User: The target is a Rieske domain-containing protein from Bacteroidota: MKRKEFIKKFAYGGSVLLTAPAIFSACSSSDDDYVPEDPNVPGNDVTIDLSSSTYADLGTVGGFVYAGNIMIFRTSESTYLALSKICTHQGCTVAYVHADGDVVCPCHSSRFTTGGAVVNGPATASLKTYSVQKNGNILTIS

The starting design is a 70-residue minibinder: SLERRIEREVRRFTRKVKRKYRRENPEEPDYKSVEESLMPDKKGNLLVFVRIILKSGREYPIQYTRIPLQ

Backbone model:
Amino acid sequence: MKRKEFIKKFAYGGSVLLTAPAIFSACSSSDDDYVPEDPNVPGNDVTIDLSSSTYADLGTVGGFVYAGNIMIFRTSESTYLALSKICTHQGCTVAYVHADGDVVCPCHSSRFTTGGAVVNGPATASLKTYSVQKNGNILTIS
Amino acid sequence: SLERRIEREVRRFTRKVKRKYRRENPEEPDYKSVEESLMPDKKGNLLVFVRIILKSGREYPIQYTRIPLQ
């Protein structure tokens, strides 16, 4: 949702527009037929060197990075996950919001679980998941 | 008003993101545009996302912050 549109709706806090999800419910989002093609991984695998400054944000729990069409994110000290970064609604790039435990698409406020399942629309299709294997400082995404 | 406070905070964060981008990318200091997106978090605070759109097609990672409202 764009800044001015959101601020107007939010500033009327408690207004019918903000508290009437039936008007803007996911059921009215039947035009969400965009399904991005799965990202192709060159050579079937993507590797991330955690010691590289390029991926330094993965040094912190809650951090995320992009590699091609894949978002890699750290949900705990020992857990790294990978999902397609391409929102299934209209192809906007997603972000991980650790405090909420959700992957979010800021374009139209779709939310997904850390496993890629839809929490709320307008997106209706899950994000593709990838396997992550850690060996030393090297993550292998497949 | 709440609207004016939110606008001020978004503008402040957007300037911070633009400055960070230029500091990190001195060889490509110009970008095509900046997109701002807002959504509530699960507790009713505000998430602000800033995406820098590059002329080169290179992708700069989405920056976001949380504006506490209560």
């Amino acid at each position: 949702m764009k800044r001015k549109e959101f601020i107007k709706k939010f500033a009327y806090g408690g207004s019918v527009l903000l508290t009437a999800p039936a008007i803007f419910s996911a059921c009215s989002s039947s035009d969400d037929d965009y399904v991005p093609e799965d990202p192709n991984v060159p050579g079937n695998d993507v590797t991330i060197d955690l010691s590289s400054s390029t991926y330094a944000d993965l040094g912190t729990v809650g951090g995320f990075v992009y590699a091609g069409n894949i978002m890699i994110f750290r949900t705990s000290e020992s857990t790294y996950l990978a999902l397609s970064k391409i929102c299934t609604h209209q192809g906007c790039t997603v972000a991980y919001v650790h405090a909420d435990g959700d992957v979010v698409c800021p374009c139209h406020s779709s939310r997904f679980t850390t496993g890629g399942a839809v929490v709320n629309g307008p997106a209706t299709a899950s994000l593709k998941t990838y396997s992550v294997q850690k060996n030393g400082n090297i993550l292998t995404i497949s | 008003s709440l609207e004016r406070r939110i606008e001020r905070e978004v503008r402040r964060f957007t300037r911070k993101v633009k400055r960070k981008y230029r500091r990190e990318n001195p060889e490509e200091p110009d970008y095509k545009s900046v997109e701002e997106s807002l959504m509530p978090d699960k507790k009713g605070n505000l998430l602000v996302f800033v995406r820098i759109i590059l002329k080169s097609g290179r992708e700069y990672p989405i920056q976001y912050t949380r504006i506490p409202l209560q």

Where does it sit?

Reply: The binder's sheet covers a largely nonpolar target patch of Ala95, Val97, Val104 and Pro106, bordered by acidic Asp100 and Asp102. Its helix meets the target's N-terminal helix, from Arg3 to Ala11. These structures are modeled, so every effect on binding is a prediction rather than a measurement.

User: How does binding shift, if at all, with Asp41Gln/Phe49Trp?

Reply: It is predicted to shift sharply downward, so the starting design remains the current lead. Binder Phe49, on the second strand, covers the nonpolar patch, while Asp41 lies near the target's like-charged Asp100. The new design cannot be placed reliably. Tryptophan may be too bulky, though neither change is isolated.

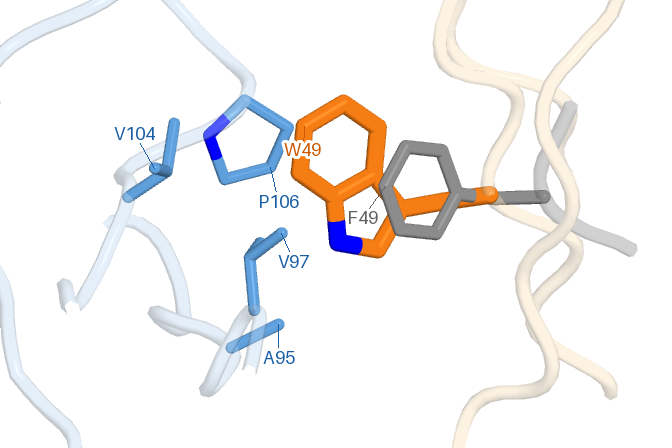
Phe49Trp beside target Ala95, Val97, Val104 and Pro106, with the old side chain gray, the new one orange and target residues blue. In every panel, a dashed line is a polar contact in that particular model; the description keeps to bonds found in a majority of the models.

User: Does Glu36Tyr retain less affinity than the current lead?

Reply: No, predicted affinity is about the same, and the lead stays. This first-strand position gives up its salt bridge to target Arg3, and tyrosine finds no lasting partner as the binder shifts. The bridge appears dispensable.

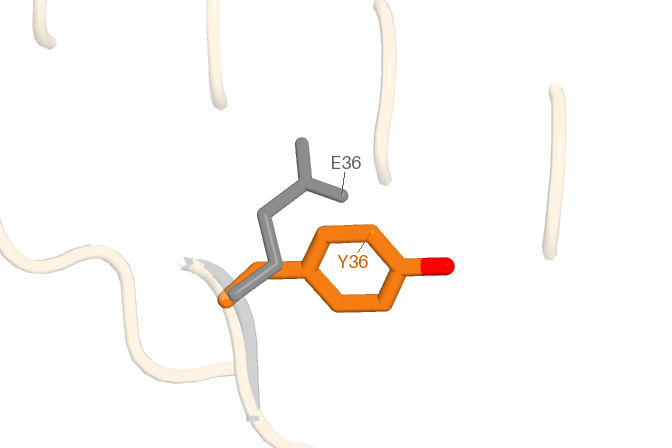
Glu36Tyr, with the old binder laid onto the new pose.

User: Consider Ser37Met. Does it raise, lower or preserve binding?

Reply: It raises predicted binding and becomes the current lead. Both side chains rest on target Pro106, but methionine plausibly offers that ring more nonpolar surface. Binder Glu59 also trades a salt bridge with target Lys85 for contact with Thr93.

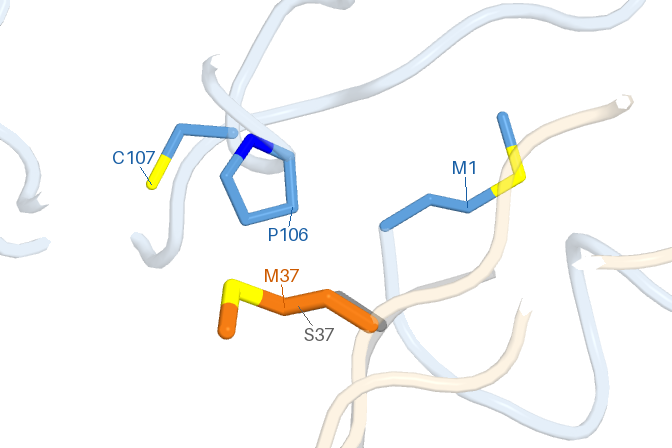
Ser37Met near target Met1, Pro106 and Cys107.

User: Is the Lys42Ile design a stronger binder than the current lead?

Reply: No, it is predicted to be weaker. The binder's loop lysine hydrogen-bonds to target Asp100 and forms a salt bridge with Asp102. Isoleucine merely leans on Asp100, suggesting that this acidic edge prefers a positive partner.

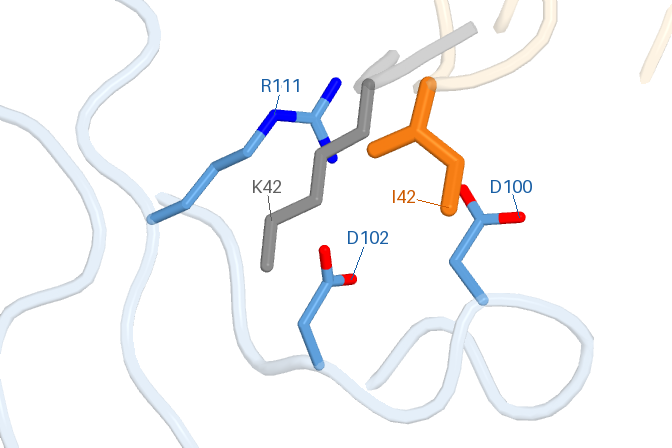
Lys42Ile near target Asp100, Asp102 and Arg111.

User: How should Glu3Leu/Glu36Tyr/Met37Thr rank against the current lead?

Reply: Below it in predicted binding. The binder moves, and its helix position 3 keeps target Ile7 but loses Ala11. Position 36 exchanges the bridge to target Arg3 for contact with Lys9. Binder Thr37 still meets target Pro106, perhaps less fully than methionine, but any of these changes could be responsible.

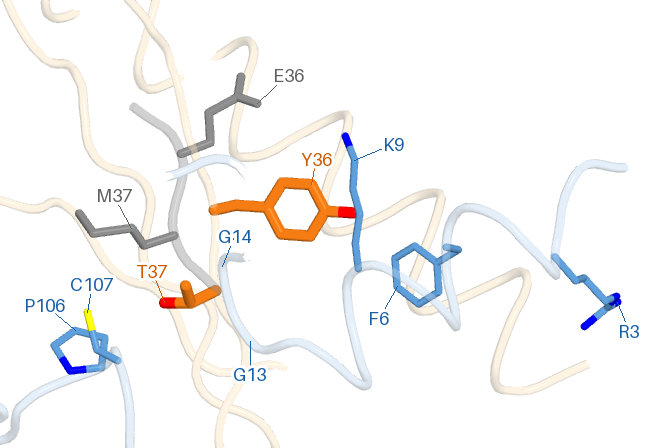
Glu36Tyr/Met37Thr with target Arg3, Lys9, Pro106 and Cys107.

User: Is binding preserved, improved or reduced following Asp41Asn/Ile62Tyr?

Reply: Reduced, according to the prediction. Binder Asn41 replaces a like-charge pairing with a hydrogen bond to target Asp100. Loop position 62, formerly against target Tyr66 and Thr93, now spans Phe64, Thr93, Val94, Ala95 and Pro106. These apparent gains don't explain the decline, though binder Lys42 losing contacts with target Asp100 might.

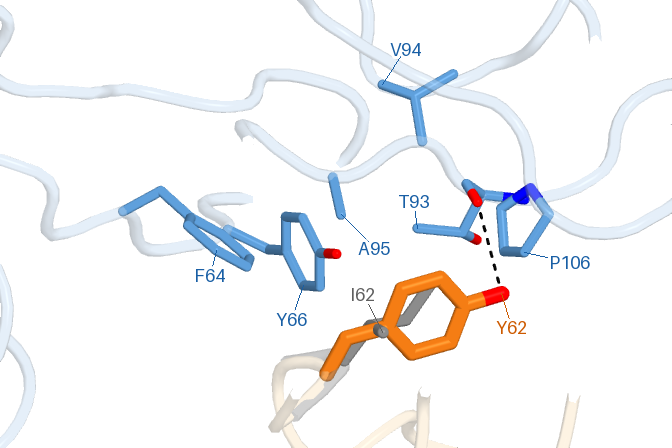
Ile62Tyr among target Phe64, Tyr66, Thr93 and Pro106.

User: Which way, if any, does Leu47Thr shift binding?

Reply: Predicted binding shifts downward. Binder Leu47, on the second strand, lies against target Val97, which the shorter, more polar threonine apparently cannot hold. Binder Pro40 also loses its backbone hydrogen bond to target Arg111.

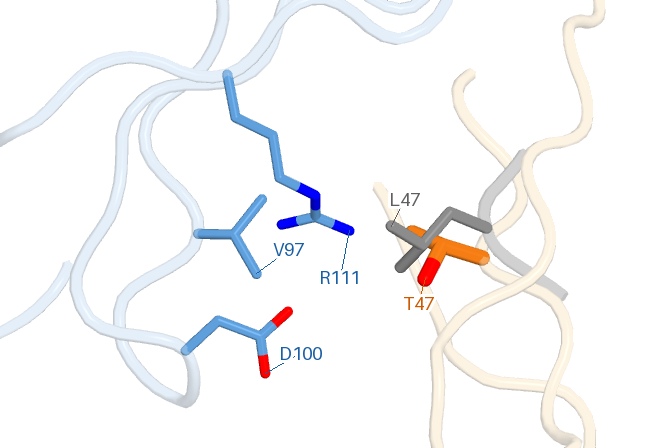
Leu47Thr near target Val97, Asp100 and Arg111.

User: Does Met37Leu/Leu38Ser retain less affinity than the current lead?

Reply: No, it is predicted to hold more, and becomes the current lead. Binder Leu37 keeps target Pro106 and adds Cys107. Position 38 gives up packing against target Arg3, Phe6 and Ile7, and serine only grazes the surface. Branched leucine may fit position 37 better, but neither change can be credited alone.

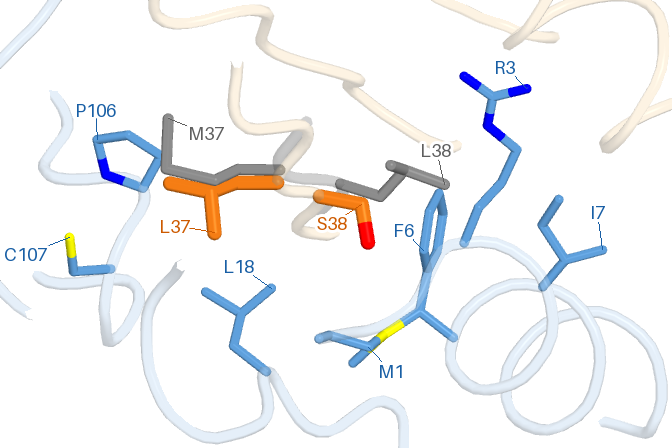
Met37Leu/Leu38Ser with target Arg3, Phe6, Ile7, Pro106 and Cys107.

User: Consider Glu36Arg/Pro61Glu/Leu69Ile. Does it raise, lower or preserve binding?

Reply: It lowers predicted binding and repositions the binder. Reversing the charge at position 36 removes the bridge to target Arg3. In the binder's loops, position 61 keeps target Tyr66 but loses Val65, and position 69 leaves target Phe10. Each loss may contribute.

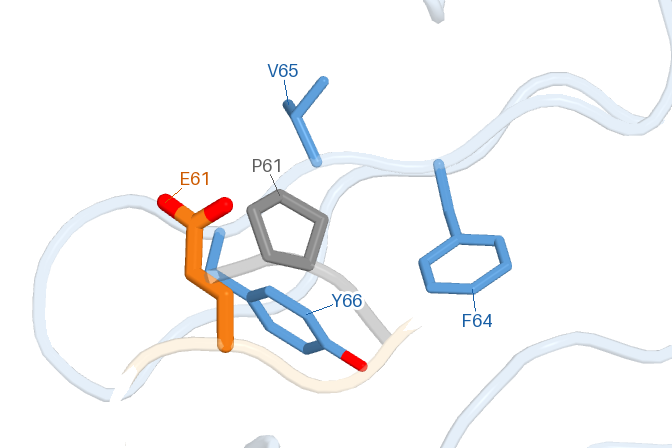
Pro61Glu beside target Phe64, Val65 and Tyr66.

User: Is Leu2Tyr/Glu7Leu/Phe49Val a stronger binder than the current lead?

Reply: No, it is predicted to be far weaker, with no dependable placement. Binder helix residues Leu2 and Glu7 have no stable target contact in the lead. Suspicion therefore falls on position 49, where valine is probably too small to cover the nonpolar patch.

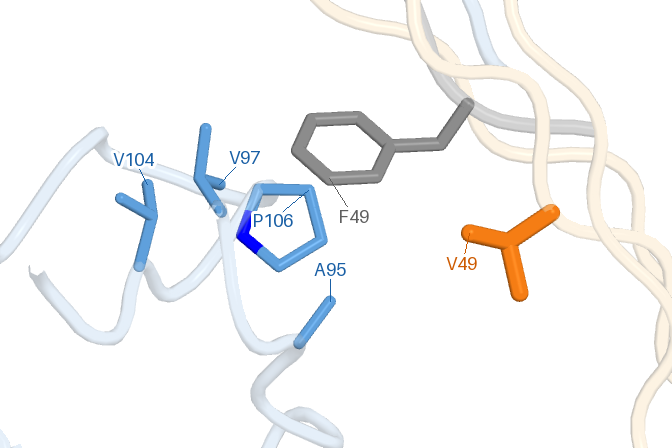
Phe49Val with target Ala95, Val97, Val104 and Pro106.

User: Where does Leu2Phe/Phe49Tyr/Leu69Ile rank against the current lead?

Reply: Far below it in predicted binding. In an altered pose, binder Phe2 gains target Arg3, Phe6 and Ile7, while position 69 trades target Phe10 for a backbone hydrogen bond to Arg3. Binder Tyr49 keeps only Pro106 of the target patch, possibly because burying its hydroxyl there is costly.

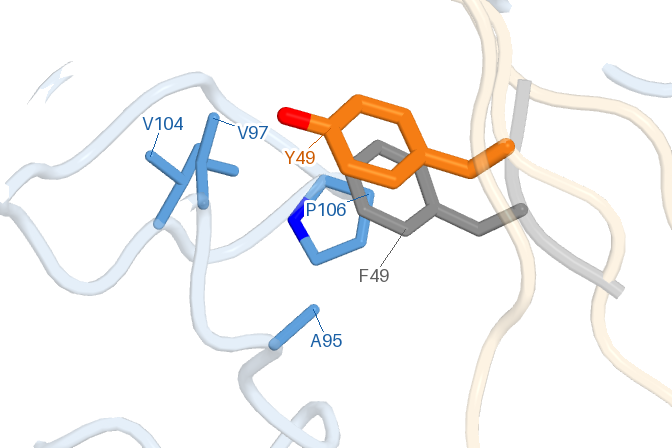
Phe49Tyr with target Ala95, Val97, Val104 and Pro106.

User: Is binding preserved, improved or reduced following Leu37Trp/Phe49Arg/Tyr60Asn?

Reply: Predicted binding is greatly reduced, and no trustworthy arrangement emerges. In the lead, binder Leu37 and Phe49 both meet target Pro106, while binder Tyr60 just brushes target Tyr66. Arginine's charge probably suits the nonpolar patch poorly, and tryptophan could add crowding.

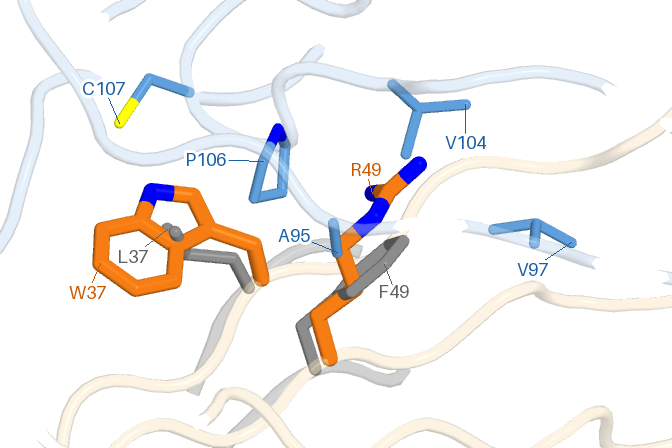
Leu37Trp/Phe49Arg laid onto the earlier pose, with target Ala95, Val97, Val104, Pro106 and Cys107.

User: How does binding shift, if at all, with Glu36Tyr/Val48Leu/Leu54Ala?

Reply: It is predicted to shift upward, making this the current lead. As the binder resettles, Tyr36 replaces the salt bridge with packing against target Arg3 and Phe6 and a backbone hydrogen bond to Met1. On the second strand, binder Leu48 reaches target Phe6, where valine had no regular partner. Position 54 stays unengaged. Since Glu36Tyr alone makes little difference in the starting design, any benefit from it probably depends on other changes.

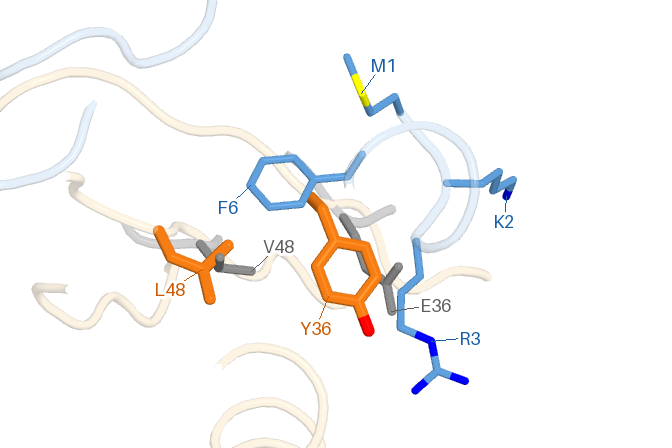
Glu36Tyr/Val48Leu beside target Met1, Lys2, Arg3 and Phe6.

User: Does Leu37Glu/Ser38Pro/Pro40Ala retain less affinity than the current lead?

Reply: Yes, it is predicted to retain less. Binder Glu37 loses target Cys107 and puts a charge by Pro106. Binder Ala40 keeps the backbone bond to target Arg111 but loses Pro21. Position 38 adds target Phe10 and Phe24 to its Phe6 contact, apparently without compensating, and proline may also strain the strand.

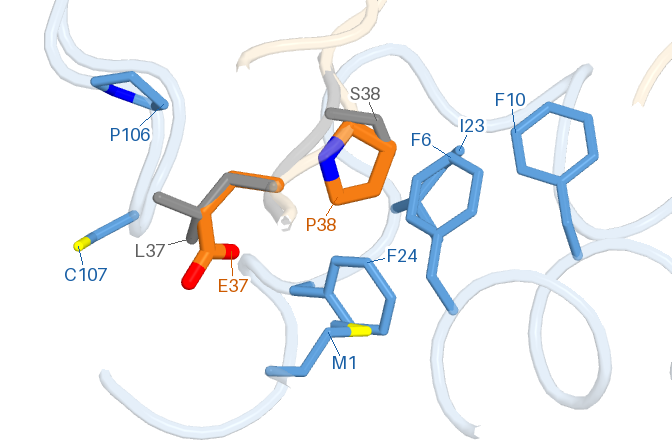
Leu37Glu/Ser38Pro with target Phe6, Phe10, Phe24, Pro106 and Cys107.

User: Consider Ile6Lys/Val34Tyr. Does it raise, lower or preserve binding?

Reply: It lowers predicted binding steeply. Binder position 6 loses target Phe10, and position 34 loses a glancing contact with target Lys2. The pose changes, and other contacts between the two helices disappear. Lysine may disrupt a hydrophobic helix face, though its effect isn't isolated.

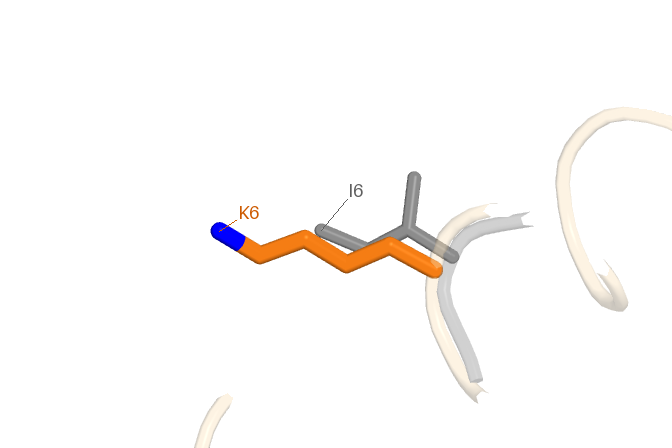
Ile6Lys, with the old binder laid onto the new pose.

User: Is Glu3Asn/Val10Ala/Arg51Lys a stronger binder than the current lead?

Reply: No, it is predicted to be roughly equivalent, so the lead stands. Binder position 3 loses target Ala11, and position 10 keeps target Phe6 but drops Arg3 and Ile7. Either residue at position 51 only skims target Thr93. The contacts don't explain why these losses are tolerated.

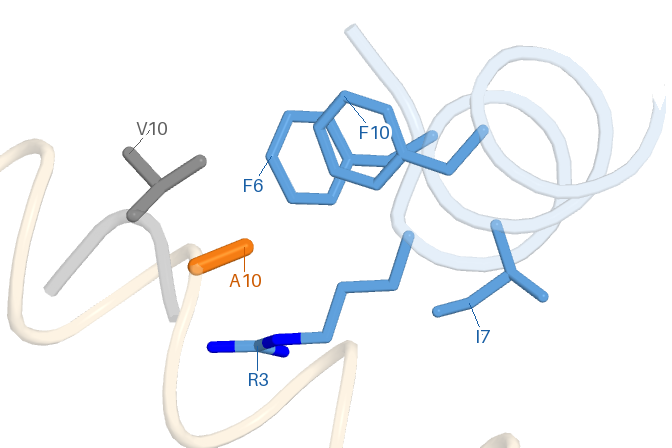
Val10Ala near target Arg3, Phe6, Ile7 and Phe10.

User: Which design comes out best overall?

Reply: The one carrying Glu36Tyr/Ser37Leu/Leu38Ser/Val48Leu/Leu54Ala, which has a confidently modeled interface and is predicted to bind far better than the start: SLERRIEREVRRFTRKVKRKYRRENPEEPDYKSVEYLSMPDKKGNLLLFVRIIAKSGREYPIQYTRIPLQ

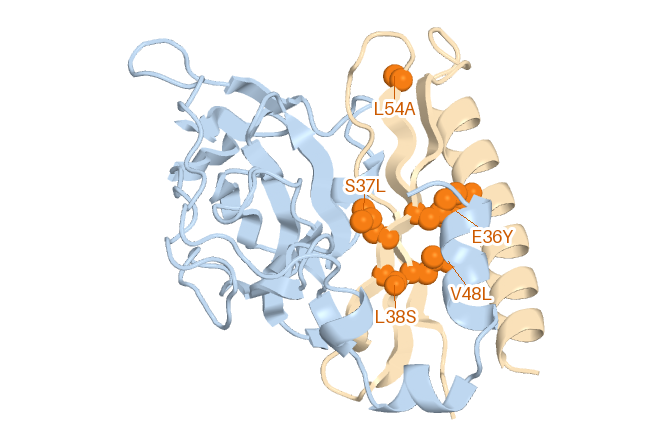
The final complex, with the target pale blue, the binder pale orange and side chains that differ from the start as orange spheres.

User: What does this target want from a binder?

Reply: The predictions favor phenylalanine at binder position 49, against target Ala95, Val104 and Pro106. Designs with tryptophan, valine, tyrosine or arginine there all fare far worse, although each carries other changes too. Single changes support leucine at 47 against target Val97, lysine at 42 beside target Asp100 and Asp102, and a sizable nonpolar residue at 37 against target Pro106.

With less certainty, they favor binder Tyr36, Ser38 and Leu48 together around target Phe6, and hydrophobic binder Ile6 against target Phe10. They argue against charges at binder positions 6, 37 and 49, a short polar residue at 47 and a nonpolar one at 42.